Nanobody substitutions against a Micromonospora flavin reductase

Target, flavin reductase (possibly a single domain of it): MPRRHLPMRPAWLCRVCAAQWPCPAARLDLPVEFHGHSVALAFYLAAAMRDAMDDMYRLGGRPDRAAMHARFLGWLSPTRPHRTERH

Starting binder, a VHH nanobody: EVQLVESGGGVVQPGGSLRLSCAASGFTVRDNYMYWYRQAAGIERELIARIDPEGDTDYVDSVKGRFTISRDNSENTMYLQMNSLRAEDTGLYYCAKLALIGGNWFILIWGQGTLVTVSS

Here is the predicted structure of the unmutated complex.
Amino acid sequence: MPRRHLPMRPAWLCRVCAAQWPCPAARLDLPVEFHGHSVALAFYLAAAMRDAMDDMYRLGGRPDRAAMHARFLGWLSPTRPHRTERH
Amino acid sequence: EVQLVESGGGVVQPGGSLRLSCAASGFTVRDNYMYWYRQAAGIERELIARIDPEGDTDYVDSVKGRFTISRDNSENTMYLQMNSLRAEDTGLYYCAKLALIGGNWFILIWGQGTLVTVSS
């Protein structure tokens, strides 16, 4: 299936569910899209975080760096996400 | 008090047209990022159109050339002109505005939706 849970700039909300991107569905899709290459995914998300912070500043926001790091990168595991899934 | 009220939905045959309205109160449509979303039964909501404060518009490919977003600042109302309607355009149509909460959270504030049914 094509990935549909993409961010909409400058708000960085999901185009489908309107949740804060990366939304729950995007967090499932992205590791698959990156074939489990966690360093590449972290790099991609760090760049996205920088762009999101720039957009939020431009729109009059004052994003907290720790909160943004948690949002974009804090859900990533140094090992496989969903390790507890037996299937 | 921020409120969004959609109207103009109805039943129309394929190839027909409808104009949806989004009447806004508690904020100025011209000064805000405004959106149309739709949701068909059994499917997640999808963004279909955006207009920004500068008047720039953007559309998803499935509606480009058929749908036009616009606004009337004197009536504080956003519109969606829908032409060449197809059965797959059937769904509940929502307008939304971007809001910044607490200085670091963007959310959408939604209307209640208006139903569009395209059937022969």

The site consisted largely of target loops, one region spanning M8 to Q20 and another surrounding P63. The binder's CDR3 set L98 against target A11, N104 against P63, W105 against Q20, L108 against L13, and F106 against A11, M56 and L59. In CDR1, Y33 covered target P10 and L59, and Y35 met M8. Binder R50 in CDR2 and framework residues E44, L47 and W110 completed the interface.

Numbering ran sequentially along each chain, not by an antibody scheme. All structures and binding outcomes were computed, and none was checked by experiment. Each round altered the parent sequence, meaning the best binder up to that point.

Round 1. With N104→G, W105→F and I107→T installed, the nanobody was predicted to be a superior binder. F105 kept the tryptophan's contact with target Q20 and added P63, A67 and M68, suggesting that the smaller ring fitted this mostly nonpolar patch. G104 gave up packing against target P63, while T107 only grazed L13. Binder Y37 gained target A18, F106 lost A11, and G103 lost its backbone hydrogen bond to R62. The three substitutions were carried forward together, their separate contributions unknown.

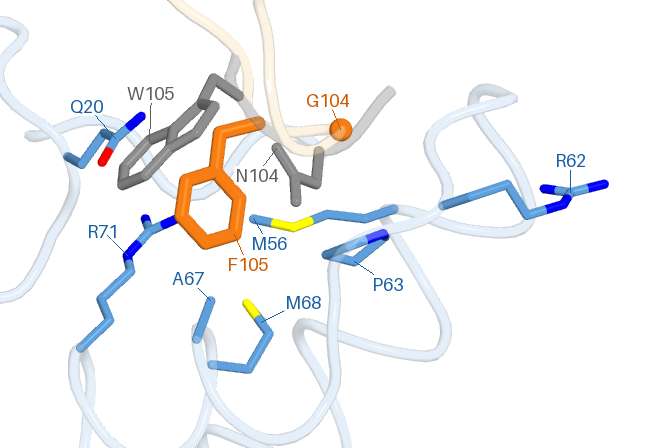
W105→F and N104→G, with old side chains gray, new ones orange, and target residues including Q20, P63, A67 and M68 blue. Throughout, dashed lines are the polar contacts of just the one model drawn; only those that persist from model to model count as bonds in the text.

Round 2. V29→I, G104→D and F105→R, compared with the parent sequence, were predicted to reduce affinity. R105 only brushed target Q20 and M56, abandoning the patch that phenylalanine had covered. D104 remained peripheral, and position 29 had no stable contact either way. Binder G103 regained its bond to target R62 and F106 its contact with A11, apparently too little to compensate. The parent sequence was kept.

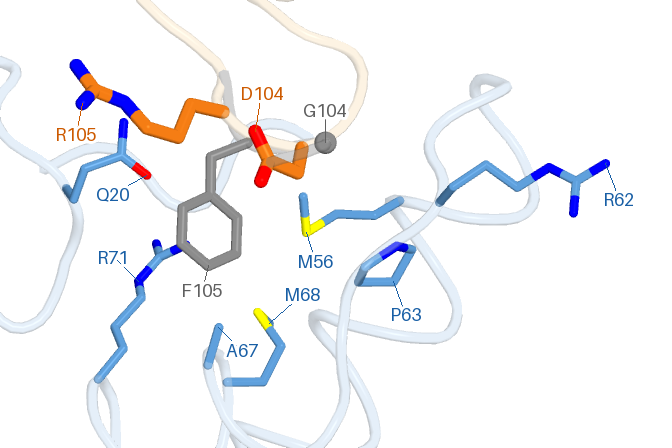
F105→R and G104→D beside target Q20, M56, R62, P63, A67 and M68.

Round 3. Introducing G104→D, F105→Y and T107→I gave looser predicted binding. Although aromatic, Y105 made only glancing contact with target Q20 and M56, while D104 and I107 hardly engaged the target. The target R62 and A11 contacts returned again, and binder L108 reached M8. Tyrosine's hydroxyl may have suited the nonpolar patch poorly, or replacing the flexible G104 may have reshaped the loop. None of the substitutions was retained.

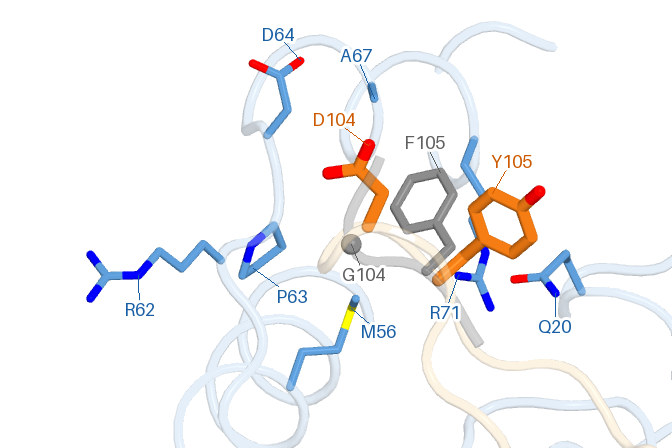
F105→Y and G104→D near target Q20, M56, R62, P63 and D64.

Round 4. With Y33→W installed, the model indicated an equivalent binder. Tryptophan lay against target P10 and L59 just as tyrosine had. Either aromatic face seemed adequate for these nonpolar side chains, and the larger ring found no additional partner. Y33 stayed.

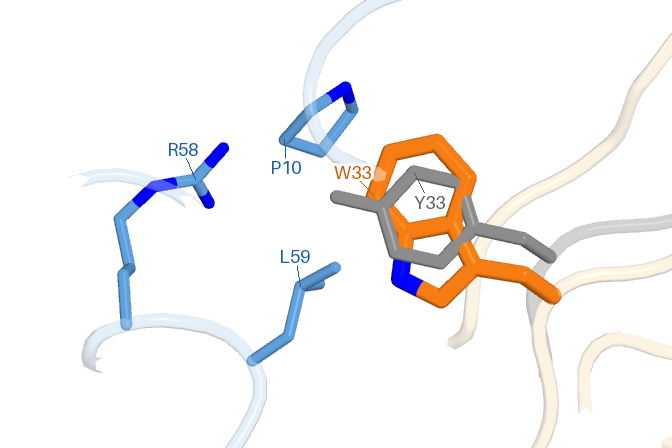
Y33→W with target P10, R58 and L59.

Round 5. Y33→W, A99→E and G103→L were predicted to reduce affinity sharply, and were discarded. No reliable bound arrangement emerged, so the new contacts could not be read. In the parent sequence, A99 had no stable partner and G103 skimmed target R62, P63 and D64. Since W33 alone had been tolerated, suspicion fell on the other substitutions or on the combination.

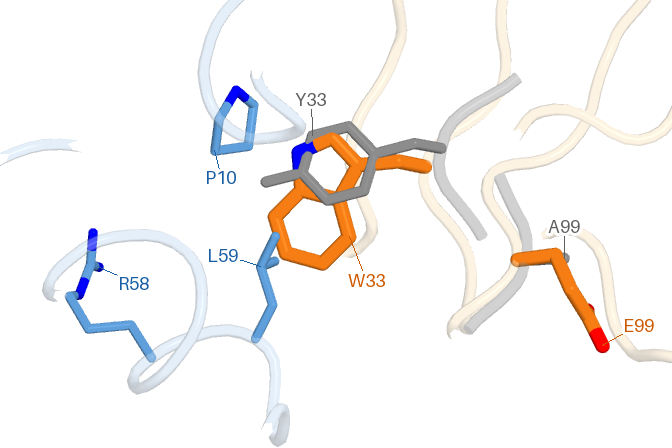
Y33→W and A99→E, shown with target P10, R58 and L59.

Round 6. Introducing Y35→R gave much looser predicted binding. Tyrosine had rested against target M8, whereas the arginine variant could not be placed on the target with confidence. A charged, flexible side chain was probably a poor replacement for a ring next to methionine. Y35 was retained.

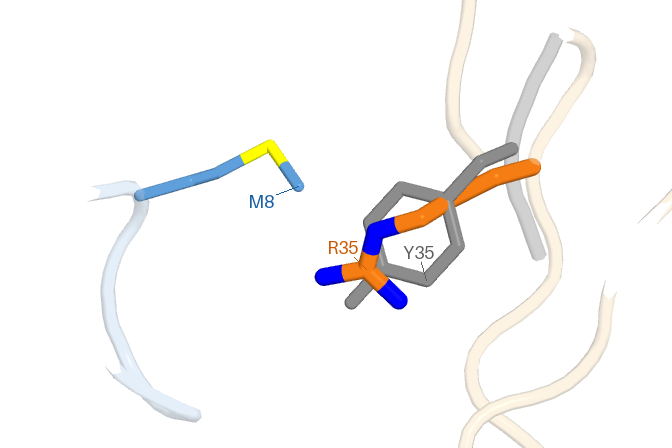
Y35→R beside target M8.

Round 7. With D58→Q, L100→Y and F106→E installed, the design was predicted to be a far inferior binder. The modelled complex was too uncertain to interpret. Previously, binder D58 had grazed target R15, L100 had met G61, and F106 had covered M56, L59 and G61 while hydrogen-bonding to Q20 through its backbone. Placing a carboxylate on that hydrophobic surface was a plausible cause, though it was not tested alone. The set was dropped.

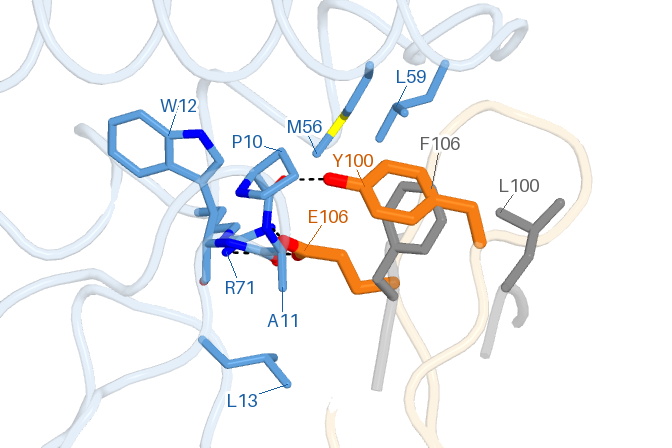
F106→E and L100→Y among target residues including A11, L13, M56 and L59.

Round 8. F105→E, compared with the parent sequence, was predicted to reduce affinity. Glutamate stayed against target Q20 and hydrogen-bonded to it, but left P63, A67 and M68, while binder F106 recovered target A11. This single substitution suggested that covering the nonpolar patch was worth more than an added polar bond. F105 remained.

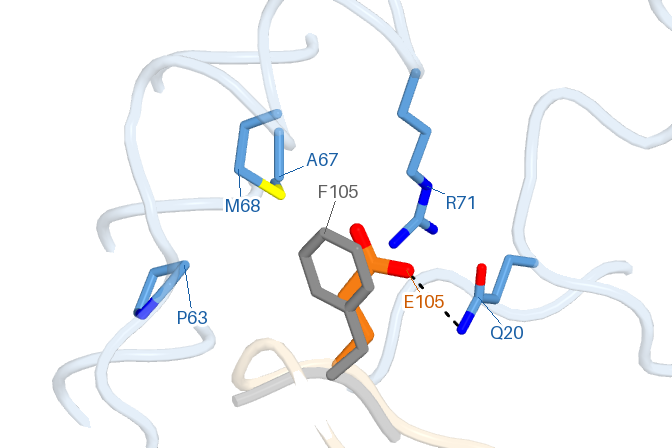
F105→E with target Q20, P63, A67, M68 and R71.

Round 9. Introducing L98→Y, G103→D and F105→S gave far looser binding in the prediction. Y98 kept target A11 and added L59, and D103 formed a backbone hydrogen bond with D64. S105 bonded to target Q20 and touched M56, but no longer covered P63, A67 and M68. Binder Y37 also lost its hydrogen bond to the backbone of target C14. The losses apparently outweighed the gains, and the parent sequence stood.

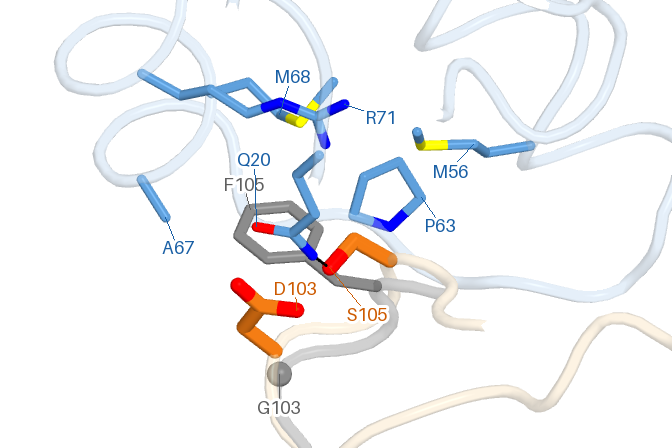
F105→S and G103→D near target Q20, M56, P63, A67 and M68.

Round 10. With Y33→L, L98→H and L100→I installed, the nanobody was computed to be a much poorer binder. It had no dependable placement on the target. The original residues had contacted target P10 and L59, A11, and G61, respectively. Losing the ring at 33 or adding polarity at 98 could have disturbed this nonpolar packing, but the effects were inseparable. All three substitutions were set aside.

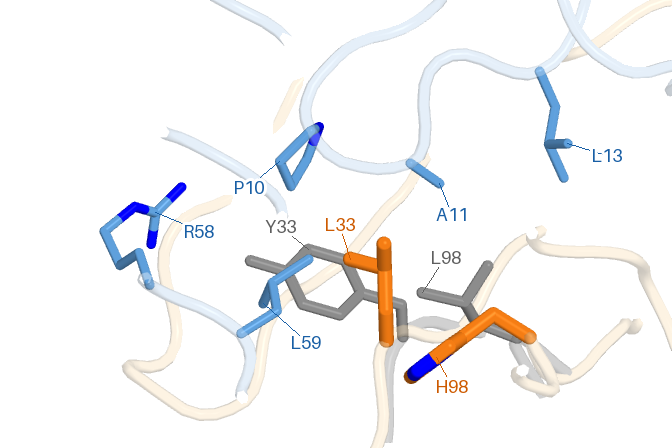
Y33→L and L98→H with target P10, A11, L13 and L59.

Round 11. G103→N, compared with the parent sequence, was predicted to enhance affinity. Glycine had lightly touched target R62, P63 and D64, and asparagine made similarly faint contact with P63 and D64. The contacts did not explain the gain. N103 was carried forward into the new parent sequence.

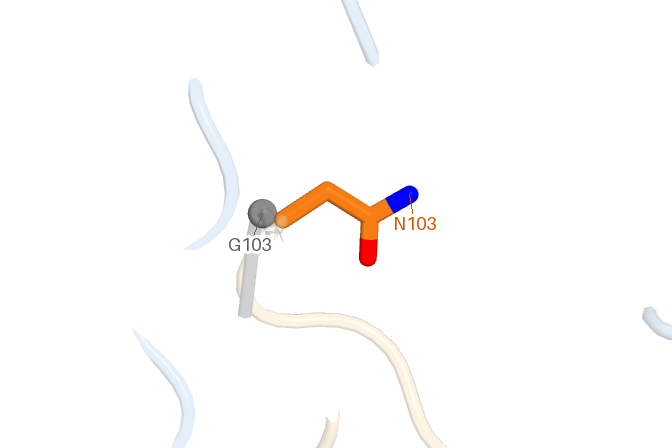
G103→N, with no target residue near enough to be drawn.

Round 12. Introducing T107→F gave much looser predicted binding. Threonine had only grazed target L13, and phenylalanine did little more, skimming L13 and Q20. The larger change was at binder F105, which lost target P63, M68 and R71. Bulk at 107 may therefore have shifted CDR3 and unseated the nearby ring. T107 was kept.

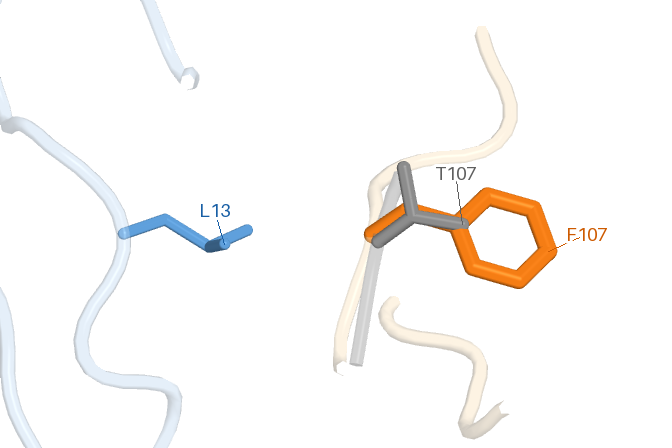
T107→F beside target L13.

Round 13. With R50→I, F105→D and T107→M installed, the design was predicted to be a far inferior binder. I50 lost arginine's hydrogen bond to the backbone of target R9. F105 had covered target Q20, M56, P63, A67, M68 and R71, whereas D105 held only Q20, now with a hydrogen bond, and R71, through a salt bridge. M107 stayed marginal. Binder Y37 gained target M8 and L108 gained A18, while F106 lost G61. Charge pairing apparently could not offset the combined losses, and the set was rejected.

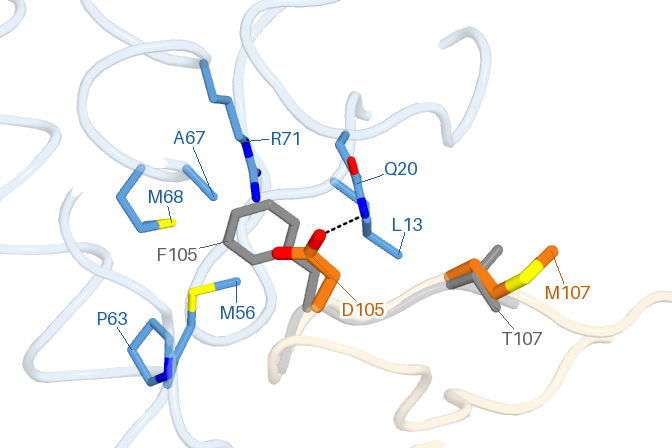
F105→D and T107→M with target L13, Q20, M56, P63, A67, M68 and R71.

Round 14. A99→E was predicted to preserve affinity. Neither side chain made lasting contact with the target, and A99 stayed. With W33 and E99 each tolerated alone, the result of round 5 pointed toward L103 or a combined effect, although the parent sequence had since changed.

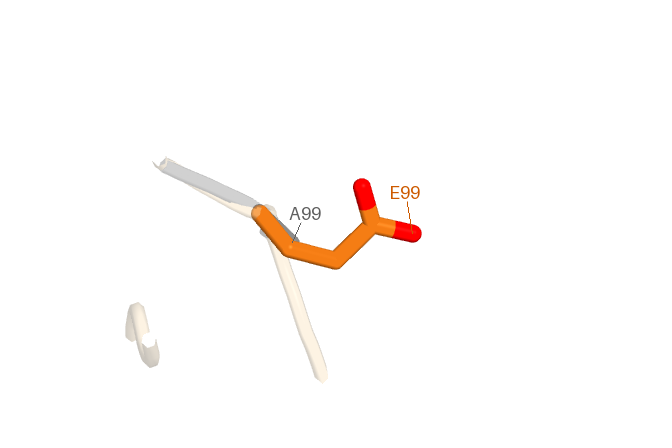
A99→E, with no target residue within drawing distance.

Round 15. Introducing Y35→F, R50→L and L98→I gave far looser predicted binding. The calculation produced no trustworthy complex. In the parent sequence, Y35 had met target M8, R50 had bonded to the R9 backbone, and L98 had rested on A11. Leucine could not supply arginine's side-chain hydrogen bond, but the missing hydroxyl at 35 or altered branching at 98 might also have mattered. Nothing was carried forward.

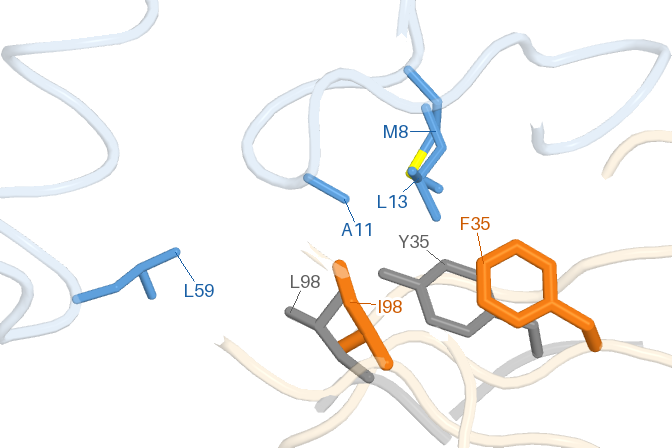
L98→I and Y35→F near target M8, A11, L13 and L59.

Round 16. With Y33→A, G104→K and T107→G installed, the model indicated a much weaker binder. A33 no longer reached target P10 or L59, and K104 and G107 remained peripheral. Binder N103 gained a backbone hydrogen bond with target R62, but F105 lost P63, A67 and M68. As in rounds 2 and 3, replacing G104 coincided with this exchange, hinting that glycine helped to position residue 105. The parent sequence was retained.

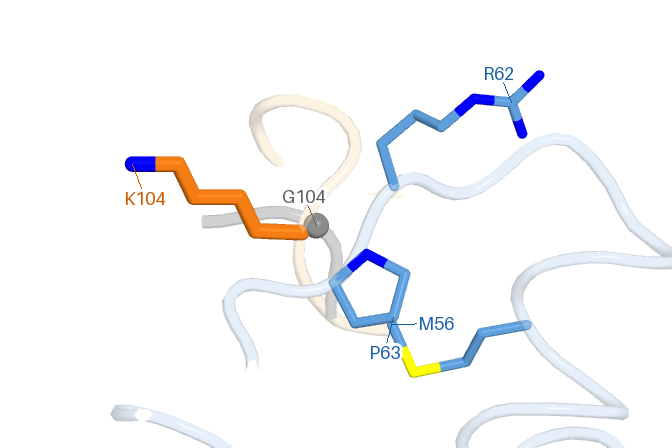
G104→K beside target M56, R62 and P63.

Round 17. D56→E, compared with the parent sequence, was expected to leave affinity about the same. This CDR2 position had no persistent target contact with either acid, so lengthening the side chain at constant charge presumably changed little. The substitution was not adopted in this round.

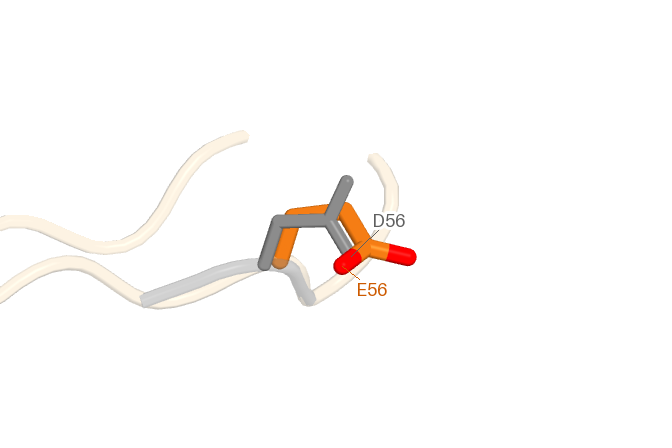
D56→E, with no target residue close enough to appear.

Round 18. Introducing F105→R gave much looser predicted binding. Arginine merely brushed target Q20 and surrendered M56, P63, A67, M68 and R71, while binder F106 lost target G61. A positive charge probably suited neither the nonpolar patch nor the neighbouring target R71. F105 was kept.

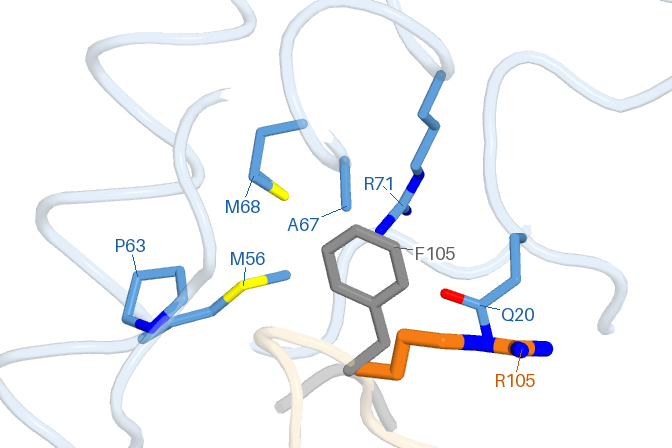
F105→R with target Q20, M56, P63, A67, M68 and R71.

Round 19. With D56→E, D58→Y and G102→E installed, the nanobody was predicted to be a superior binder. Where D58 had only grazed target R15, Y58 hydrogen-bonded to it and lay against M8, which binder R50 now also contacted. Positions 56 and 102 had no stable partners before or after. Tyrosine, offering both a ring and a hydroxyl, was the likeliest contributor, though it was never tested alone. All three substitutions were carried forward.

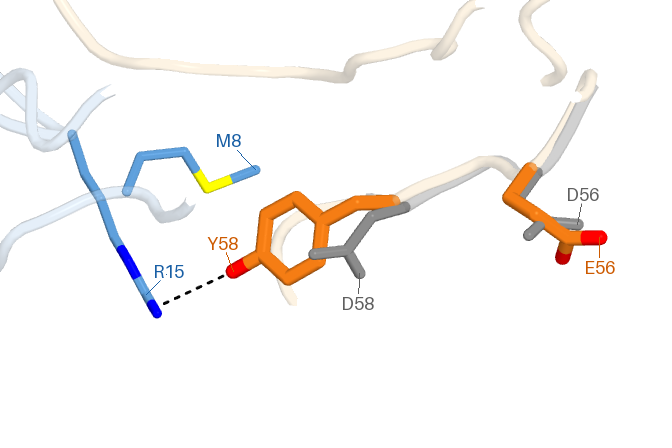
D58→Y and D56→E with target M8 and R15.

The best design came from round 19 and was predicted to bind far better than the starting nanobody, with a confidently modelled interface. It carried D56→E, D58→Y, G102→E, G103→N, N104→G, W105→F and I107→T.

Final sequence: EVQLVESGGGVVQPGGSLRLSCAASGFTVRDNYMYWYRQAAGIERELIARIDPEGETYYVDSVKGRFTISRDNSENTMYLQMNSLRAEDTGLYYCAKLALIENGFFTLIWGQGTLVTVSS

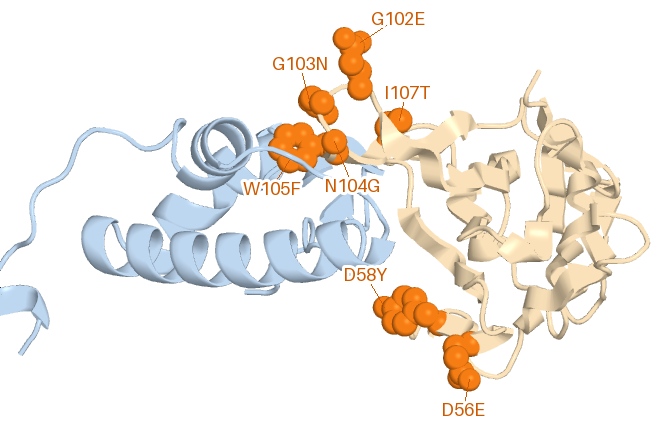
The whole final complex, with the target pale blue, the binder pale orange and side chains that differ from the start as orange spheres.

Against this target, the predictions favored nonpolar rings in CDR3. The clearest preference was phenylalanine at binder position 105, spread across target Q20, M56, P63, A67, M68 and R71. Beside it, F106 covered target A11, M56, L59 and G61. The favored loop also held N103, G104 and T107, which hardly touched the target; the last two may have helped to seat F105.

Elsewhere, the predictions favored an aromatic residue at binder 33 over target P10 and L59, and tyrosine over arginine at 35. Combined substitutions gave less direct support to R50 at the target R9 backbone, L98 at A11, and Y58 at M8 and R15. Binder Y37, E44, L47, L108 and W110 also carried contacts but were never varied. The predictions disfavored charge at 105, even when it brought a new polar bond, and a bulky ring at 107. Sets that replaced G104, removed the ring at 33 or 106, or made position 50 aliphatic also fared poorly.